# A nanobody at the edge of a target strand

A tyrosine on an exposed strand marked this site on a transcriptional regulator from the Terrabacteria group of bacteria. All structures and binding outcomes described here came from computation, and none was measured.

Target sequence: MPPKYLENILLQMRRAGLVRGQRGPEGGYVLARPASQISLADVIRAVDGPLANVRGERPEHVGYLGAAQALQQVWIALRASERAILEEVTLEQIAKGELPPRVTELSSDPSAWNSHSPV

Starting nanobody: QVQLQESGGGLEQPGGSLRLSCATSGVIFGIDALGWYRQAPGKQRELVATFLGKILIIYADFVEGRFTISRDNAKNTVYLQMNGLRPEDTAVYYCHAFQFSSRRPKIIHYWGQGTQVTVSS

Computed backbone of the complex, before any changes:
Amino acid sequence: MPPKYLENILLQMRRAGLVRGQRGPEGGYVLARPASQISLADVIRAVDGPLANVRGERPEHVGYLGAAQALQQVWIALRASERAILEEVTLEQIAKGELPPRVTELSSDPSAWNSHSPV
Amino acid sequence: QVQLQESGGGLEQPGGSLRLSCATSGVIFGIDALGWYRQAPGKQRELVATFLGKILIIYADFVEGRFTISRDNAKNTVYLQMNGLRPEDTAVYYCHAFQFSSRRPKIIHYWGQGTQVTVSS
Repeated sequence: MPPKYLENILLQMRRAGLVRGQRGPEGGYVLARPASQISLADVIRAVDGPLANVRGERPEHVGYLGAAQALQQVWIALRASERAILEEVTLEQIAKGELPPRVTELSSDPSAWNSHSPV
Repeated sequence: QVQLQESGGGLEQPGGSLRLSCATSGVIFGIDALGWYRQAPGKQRELVATFLGKILIIYADFVEGRFTISRDNAKNTVYLQMNGLRPEDTAVYYCHAFQFSSRRPKIIHYWGQGTQVTVSS
């Protein structure tokens, strides 16, 4: 049974036009657009889109000096890298278990899994 | 390991219907996708429909609303209701599952033996 939190996520995706309900005996949710045309970035924007963290995080607009300016550049580069990965991965790729080479290369480093323990 | 067994294939006329069943069994219950692929002679295997997780459904574009995937968790069975069959739907239909390993970046695919669907004029 999905919790109330999961139900709200699906409602936000439906409001964004990413999913619709499937009629029939088992129900479920189906994509409203082809899976090849929906990135993970699209899903995240639909769930988090009007959230304050998108509007409240404008590091490129804050003047920094010296070492603080270098830190600002690092944060901007991290955000750009995150966006590049999320825009590249589609729901079709996830459904097929066929991730882009950039993702498989980065995730093949064993150190990337250090915080993932079996429960 | 996960075991997948298809049934329900057969011969049908254009516009007809078939319902495919896939019984699932095995020791792995953390399946990340469960659904259907098909392979026509001389073509590559292609996705038809799948559950991603438990409730998100992905259909190939060629389905065009004609097929419906569903599942009965009590019977560990996934179904493909195929309506409006066309000659181009003729293929071997495979039940498919995969899971992402939680310990390493490894994707484990499971395939059934397939069931033949033939749509003739």

Residues are numbered sequentially along each chain, without an antibody numbering scheme. The binder's CDR2 ran beside that tyrosine, target Tyr29, and formed backbone hydrogen bonds with its strand. CDR3 reached across target residues Ile94 to Gly97 toward Trp113. Each step mutated the template, meaning the best design so far, and was compared with it.

## The CDR3 tip and the CDR2 strand

Bearing R104K/P105T, the binder was predicted to bind with about unchanged strength, so the template stayed. In CDR3, Lys104 lay against target Trp113, which arginine had only grazed. Thr105 kept proline's contact with Trp113 but lost Ser107 and Ser108, so gains and losses may have offset each other.

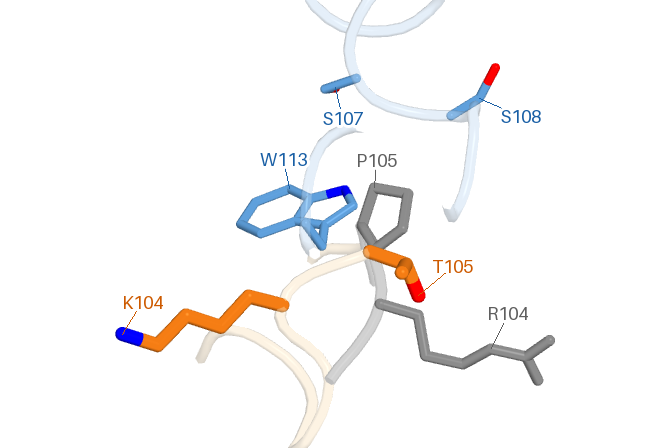
R104K/P105T near target Ser107, Ser108 and Trp113, with old side chains gray, new ones orange and target residues blue. Here and below, any dashes link polar atoms that lie close in one sampled model; the text counts only contacts that most of the models share.

L52F/L56N appeared highly detrimental to predicted binding and was dropped. In CDR2, Leu52 had rested on target Ile94 and Ala95, and Leu56 on Tyr29 and Leu31. The variant could not be placed reliably. A bulky ring at 52 or a polar amide at 56 might each have disturbed these nonpolar contacts.

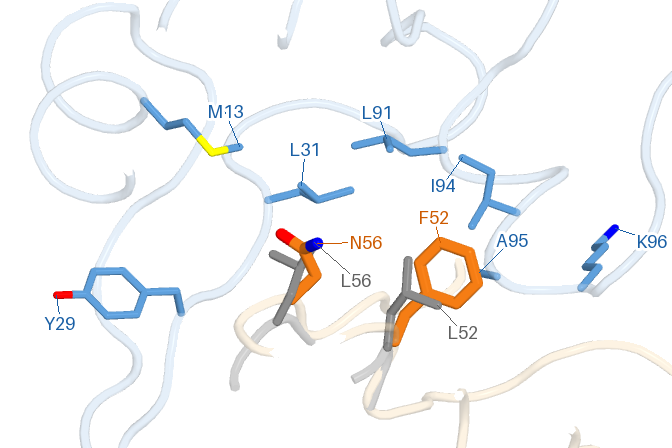
L52F/L56N laid onto the earlier pose, near target Tyr29, Leu31, Ile94 and Ala95.

The binder carrying L56W/Y59I fell far short of the template in modelled binding, and its position on the target was uncertain. Tryptophan may have crowded the space Leu56 filled beside target Tyr29 and Leu31. Binder Tyr59 had touched Val30 and hydrogen-bonded to Gln22, a bond that isoleucine's side chain cannot make.

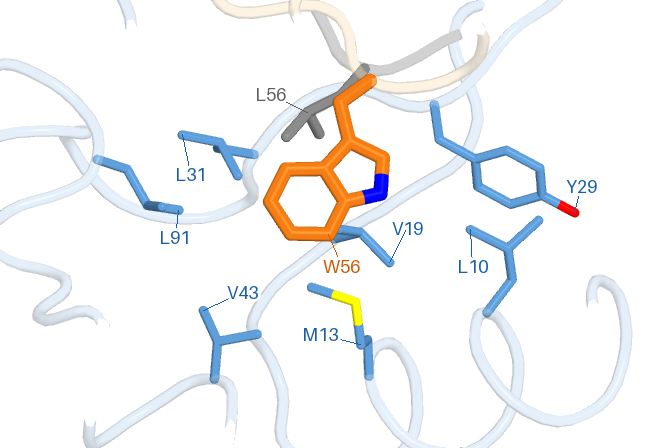
L56W among target Leu10, Met13, Tyr29 and Leu31.

## CDR1, the middle of the strand and CDR3

D32I was an affinity-neutral change in the model and was not kept. Neither aspartate nor isoleucine at this CDR1 position made steady contact with the target, which probably explains why removing the charge mattered little.

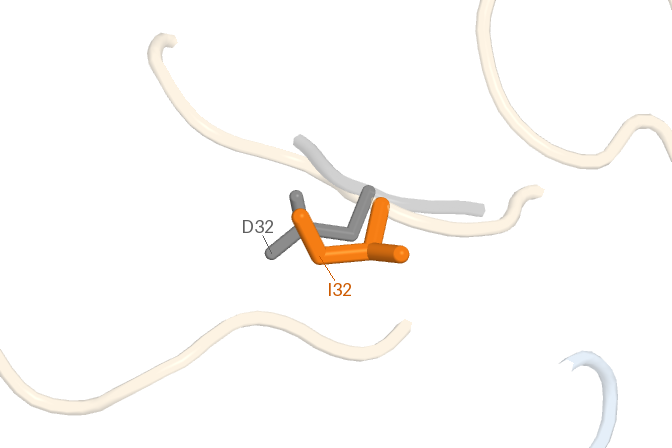
D32I, with no target residue close enough to be drawn.

With I57V/P105I, binding was expected to be poorer. Binder Ile57 had leaned on target Val30 while its backbone hydrogen-bonded to Tyr29 and Leu31, and Pro105 had met the Trp113 region. Valine offers less surface for packing, but with no dependable pose the loss could not be assigned to either mutation.

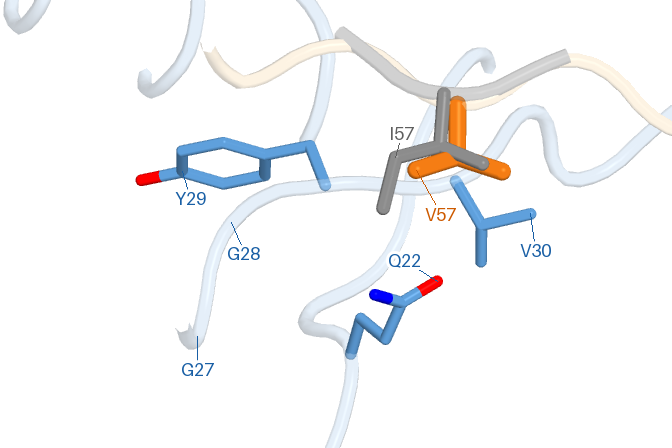
I57V beside target Gln22, Tyr29 and Val30.

Bearing R103K, the binder held the target about as strongly as the template in the prediction. Arg103 in CDR3 had only brushed target Trp113. Lysine preserved the charge and made no lasting contact, so little was at stake.

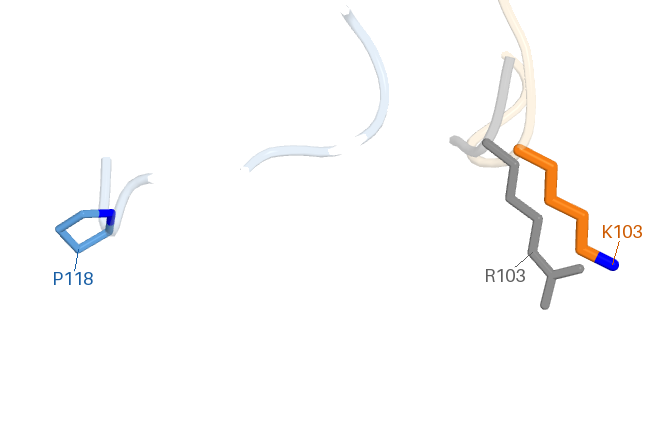
R103K with target Pro118.

I57W/H109D appeared severely detrimental to computed binding and gave no reliable pose. Tryptophan may have been hard to accommodate where Ile57 lay against target Val30. In CDR3, His109 had lightly touched Lys96 and Gly97, and aspartate could have been a poor partner for the backbone carbonyls there.

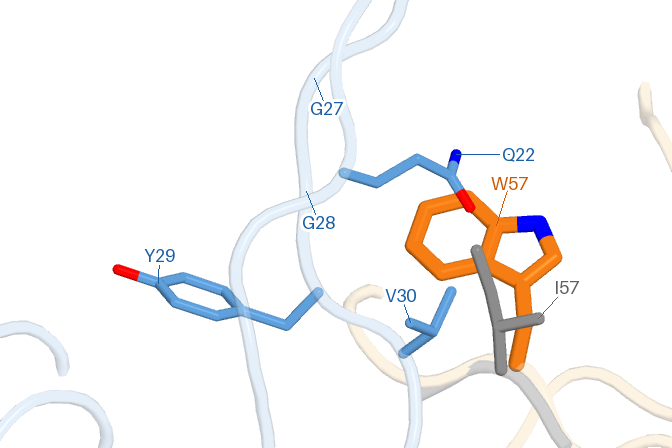
I57W near target Gln22, Tyr29 and Val30.

The R103S binder matched the template in predicted binding. Serine, like arginine, only skimmed target Trp113. Together with the lysine result, this suggested that position 103 needed neither length nor positive charge.

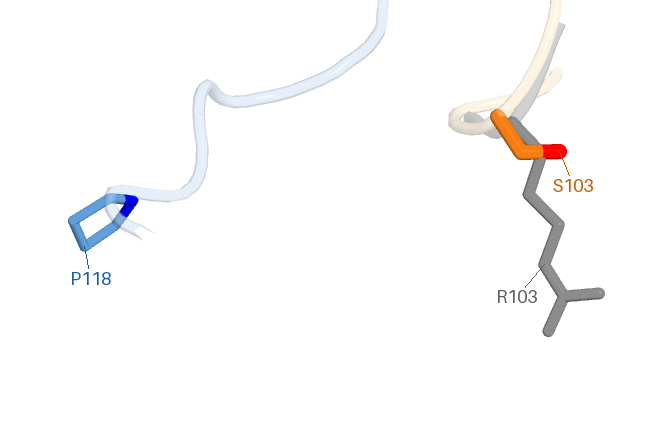
R103S with target Pro118.

T50W/I57L was a strongly affinity-reducing change in the model, and the starting design remained the template. Thr50 in CDR2 had just reached target Ala95, perhaps leaving too little room for an indole ring. Leucine also altered the branching of Ile57 beside Val30. No trustworthy pose emerged to separate these effects.

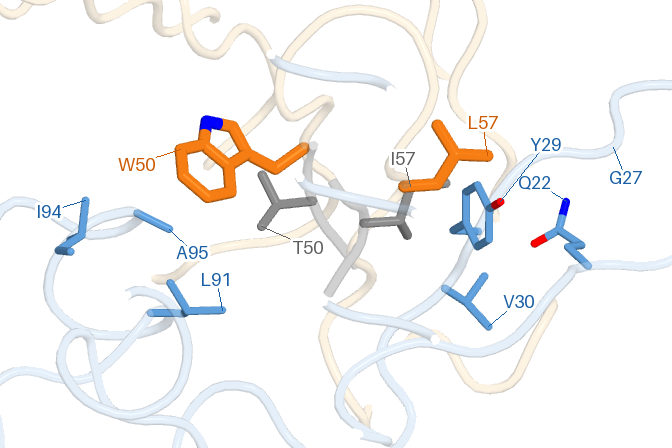
T50W/I57L near target Tyr29, Val30, Ile94 and Ala95.

## The target's Leu10 and Trp113 patches

With I55W/F100V, binding was likely to be comparable, and the pair was set aside. In CDR2, Trp55 kept the backbone bond to target Tyr29 and the contact with Leu10, while trading packing against Tyr29 for Leu6. Position 55 thus seemed to have room for bulk. In CDR3, Val100 lost phenylalanine's faint contact with Leu99.

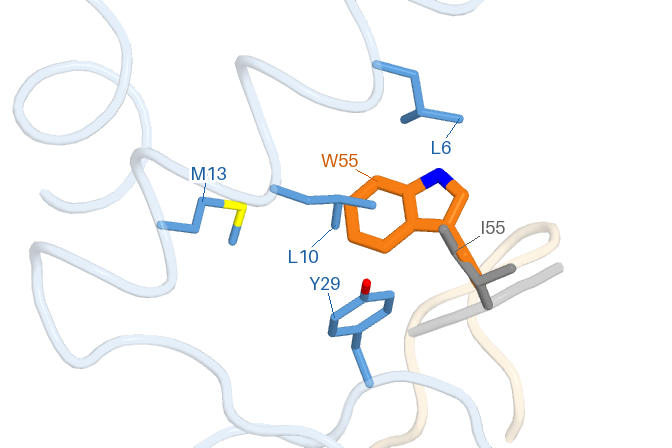
I55W beside target Leu6, Leu10 and Tyr29.

Bearing S102L/P105R, the binder showed essentially unchanged predicted strength, so the template stood. Leu102 reached target Trp113, whereas serine had made no steady contact. Arg105 kept Trp113 and exchanged Ser107 and Ser108 for Pro110. Binder Phe100 also gained Trp113, and Ile57 gained Gln22. The contacts did not explain why these additions brought no benefit.

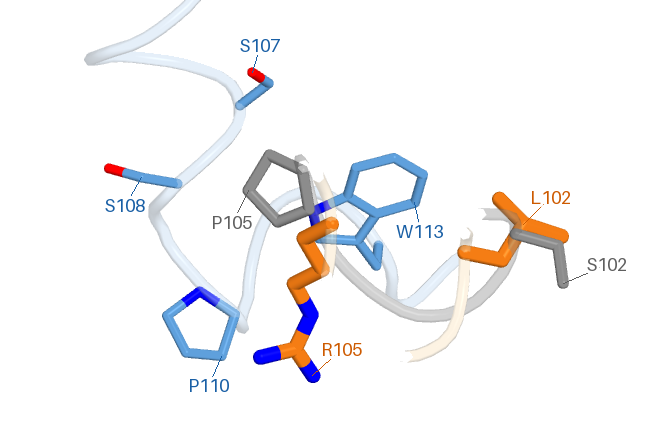
S102L/P105R near target Ser107, Ser108, Pro110 and Trp113.

## The helix end at target Ile94

F98Y appeared beneficial to predicted binding and was carried forward. Phe98 in CDR3 had covered target Ala95, Lys96 and Gly97. Tyrosine kept the last two, packed against Ile94 instead of Ala95, and hydrogen-bonded to the Ile94 backbone. Carbonyls at the end of a helix often lack partners, so the added hydroxyl plausibly accounted for the gain.

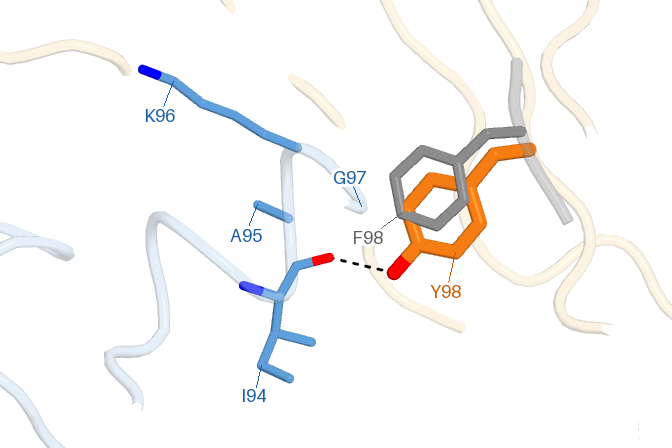
F98Y against target Ile94, Ala95, Lys96 and Gly97.

The binder carrying I55M/H109V greatly underperformed the new template in the model and could not be positioned with confidence. Ile55 had met target Leu10 and Tyr29, and His109 had grazed Lys96 and Gly97. Methionine's flexibility may have been costly, but this was also the second poor result involving replacement of His109.

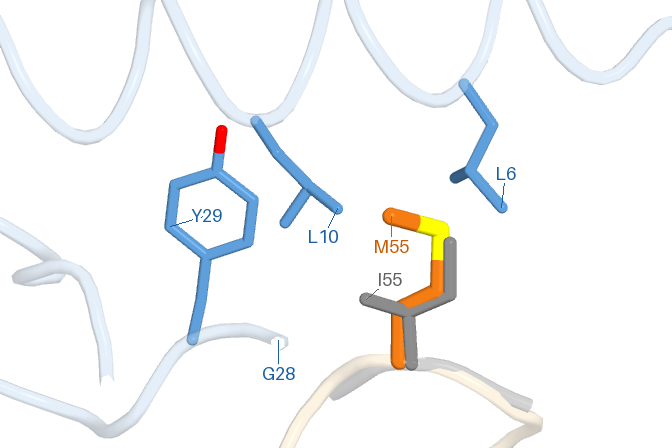
I55M near target Leu6, Leu10 and Tyr29.

L52W/Y98N was computed to be a sharply affinity-reducing change, again without a credible pose. Tryptophan greatly enlarged binder Leu52, which had touched target Ile94. Asparagine can form hydrogen bonds, but it probably lacked the reach and flat surface with which Tyr98 had engaged Ile94, Lys96 and Gly97.

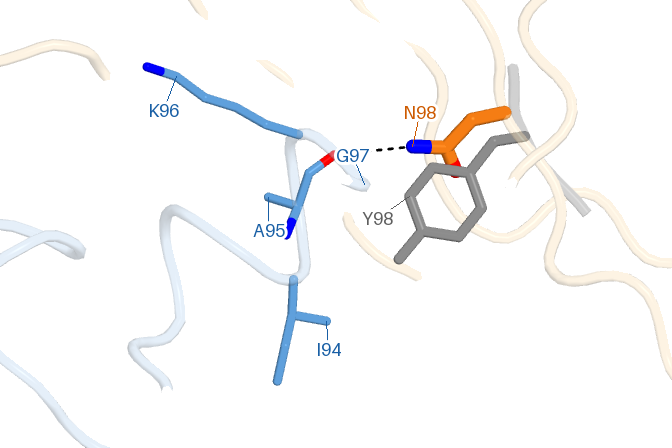
Y98N near target Ile94, Ala95, Lys96 and Gly97.

## The strand pairing and its CDR3 neighbors

With I55L/I57F, binding was predicted to be better, and both mutations entered the template. Both binder positions kept their backbone bonds to target Tyr29. Leu55 exchanged packing against Tyr29 for Leu6 and retained Leu10, while Phe57 shifted from Val30 to Gln22 and Glu26, whose methylene groups can support a ring. Binder His109 also gained a hydrogen bond to the Gly97 backbone. Neither mutation could be credited alone.

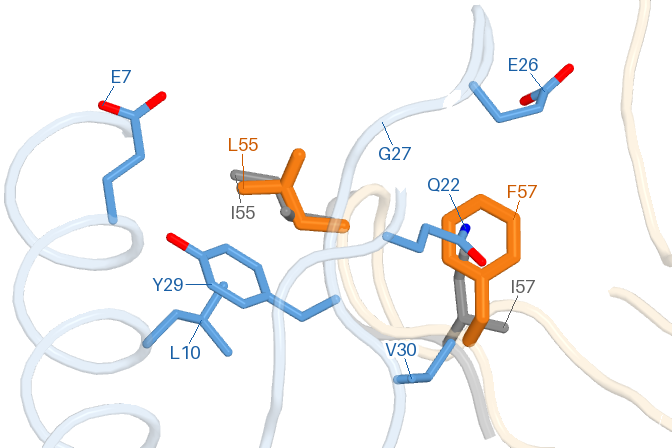
I55L/I57F near target Glu7, Leu10, Gln22, Glu26, Tyr29 and Val30.

Bearing L56F, the binder was predicted to bind far less strongly, so leucine stayed. The ring kept target Leu31 but left Tyr29 for Leu10 and Met13. Although binder Phe57 gained Val30, the backbone bond from Leu55 to Tyr29 disappeared, as did the bond from His109 to Gly97. The larger side chain seemed to have displaced the strand pairing. With the asparagine and tryptophan variants, this suggested a pocket demanding both nonpolar character and a close fit.

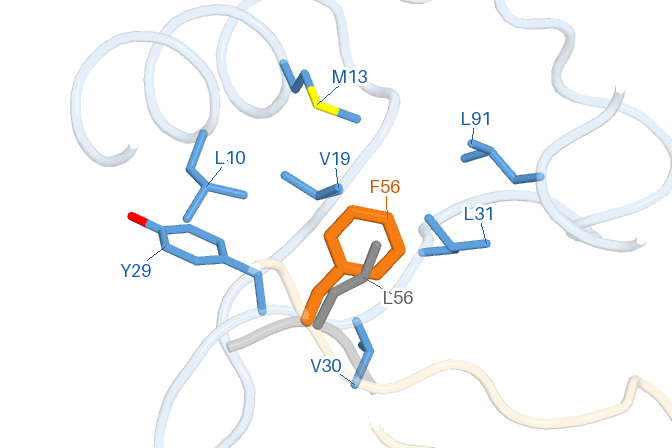
L56F among target Leu10, Met13, Tyr29 and Leu31.

I58L/Y98V appeared detrimental to modelled binding and was discarded. In CDR2, Leu58 kept target Leu31 and swapped Ala95 for Ala35. Val98 touched only Gly97, giving up tyrosine's hydrogen bond and most of its packing, a plausible source of the decline. Binder Phe57 lost Glu26 and Asp61 lost Pro34, and new contacts from binder Ala33, Leu52 and Phe100 evidently did not compensate.

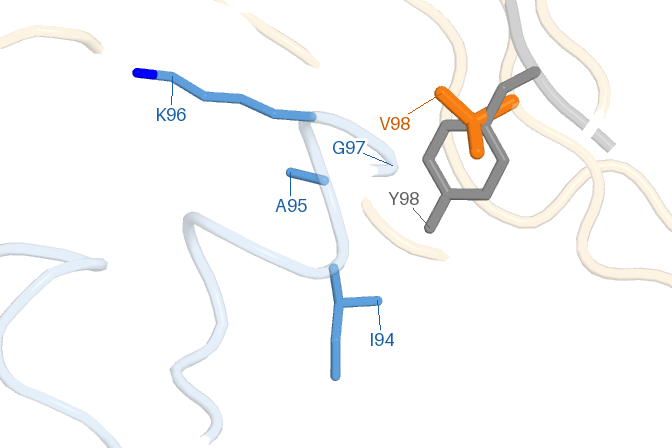
Y98V beside target Ile94, Ala95, Lys96 and Gly97.

The binder carrying K54E/P105F outperformed the template in predicted binding, and both mutations were kept. In CDR2, Glu54 lightly touched target Met1 and Pro2, where lysine had made no steady contact, and its charge might have suited the nearby amino terminus. Pro105 had by then contacted only Trp113, whereas Phe105 met Pro110 as well. Aromatic rings pack well against both proline and tryptophan, but the two mutations were not tested separately.

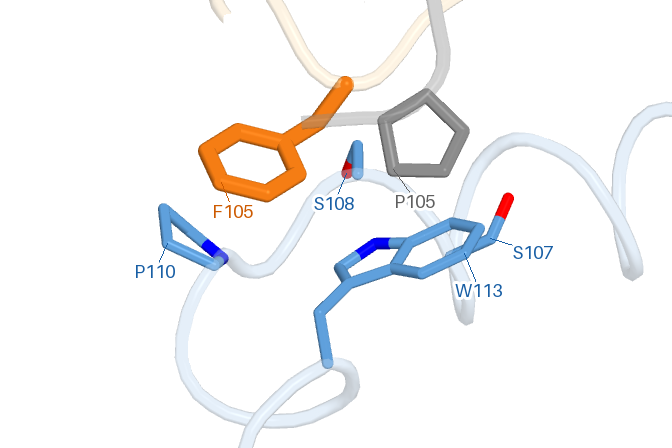
P105F near target Ser107, Ser108, Pro110 and Trp113.

## What this target wants from a binder

The best design combined K54E, I55L, I57F, F98Y and P105F. Its predicted binding was far better than that of the start, with moderate confidence in the modelled interface.

Final nanobody: QVQLQESGGGLEQPGGSLRLSCATSGVIFGIDALGWYRQAPGKQRELVATFLGELLFIYADFVEGRFTISRDNAKNTVYLQMNGLRPEDTAVYYCHAYQFSSRRFKIIHYWGQGTQVTVSS

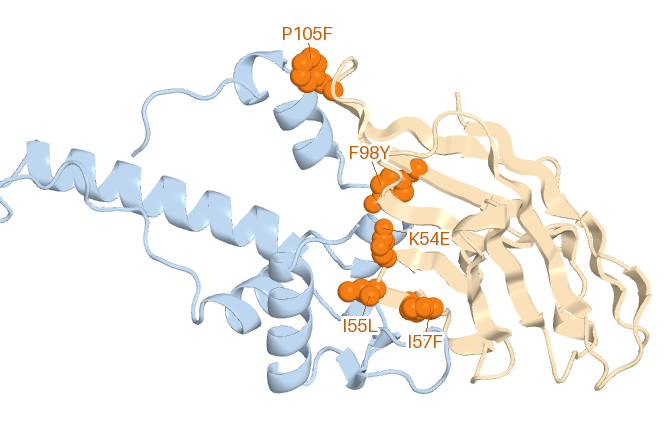
The whole final complex, with the target pale blue, the binder pale orange and side chains that differ from the start shown as orange spheres.

The predictions favored a CDR2 strand whose backbone paired with target Tyr29 through positions 55 and 57. Along it, they favored a nonpolar residue at 55 facing Leu10, leucine at 56 against Tyr29 and Leu31, and phenylalanine at 57, tested only with Leu55, over Gln22 and Glu26. Binder Leu52, Ile58 and Tyr59 supplied further packing on Ile94, Leu31 and Val30, respectively.

In CDR3, the clearest preference was for Tyr98, with a ring for packing and a hydroxyl for the target's Ile94 backbone. The favored design also kept His109 bonded to Gly97 and placed Phe105, introduced with Glu54, against Pro110 and Trp113. Binder positions 32 and 103 tolerated the changes tried.

The predictions argued most directly against extra bulk at 56. On the weaker evidence of paired mutations, they also disfavored a polar residue at 56, large rings at 50 or 52, valine, leucine or tryptophan at 57, small side chains at 98, and replacement of His109.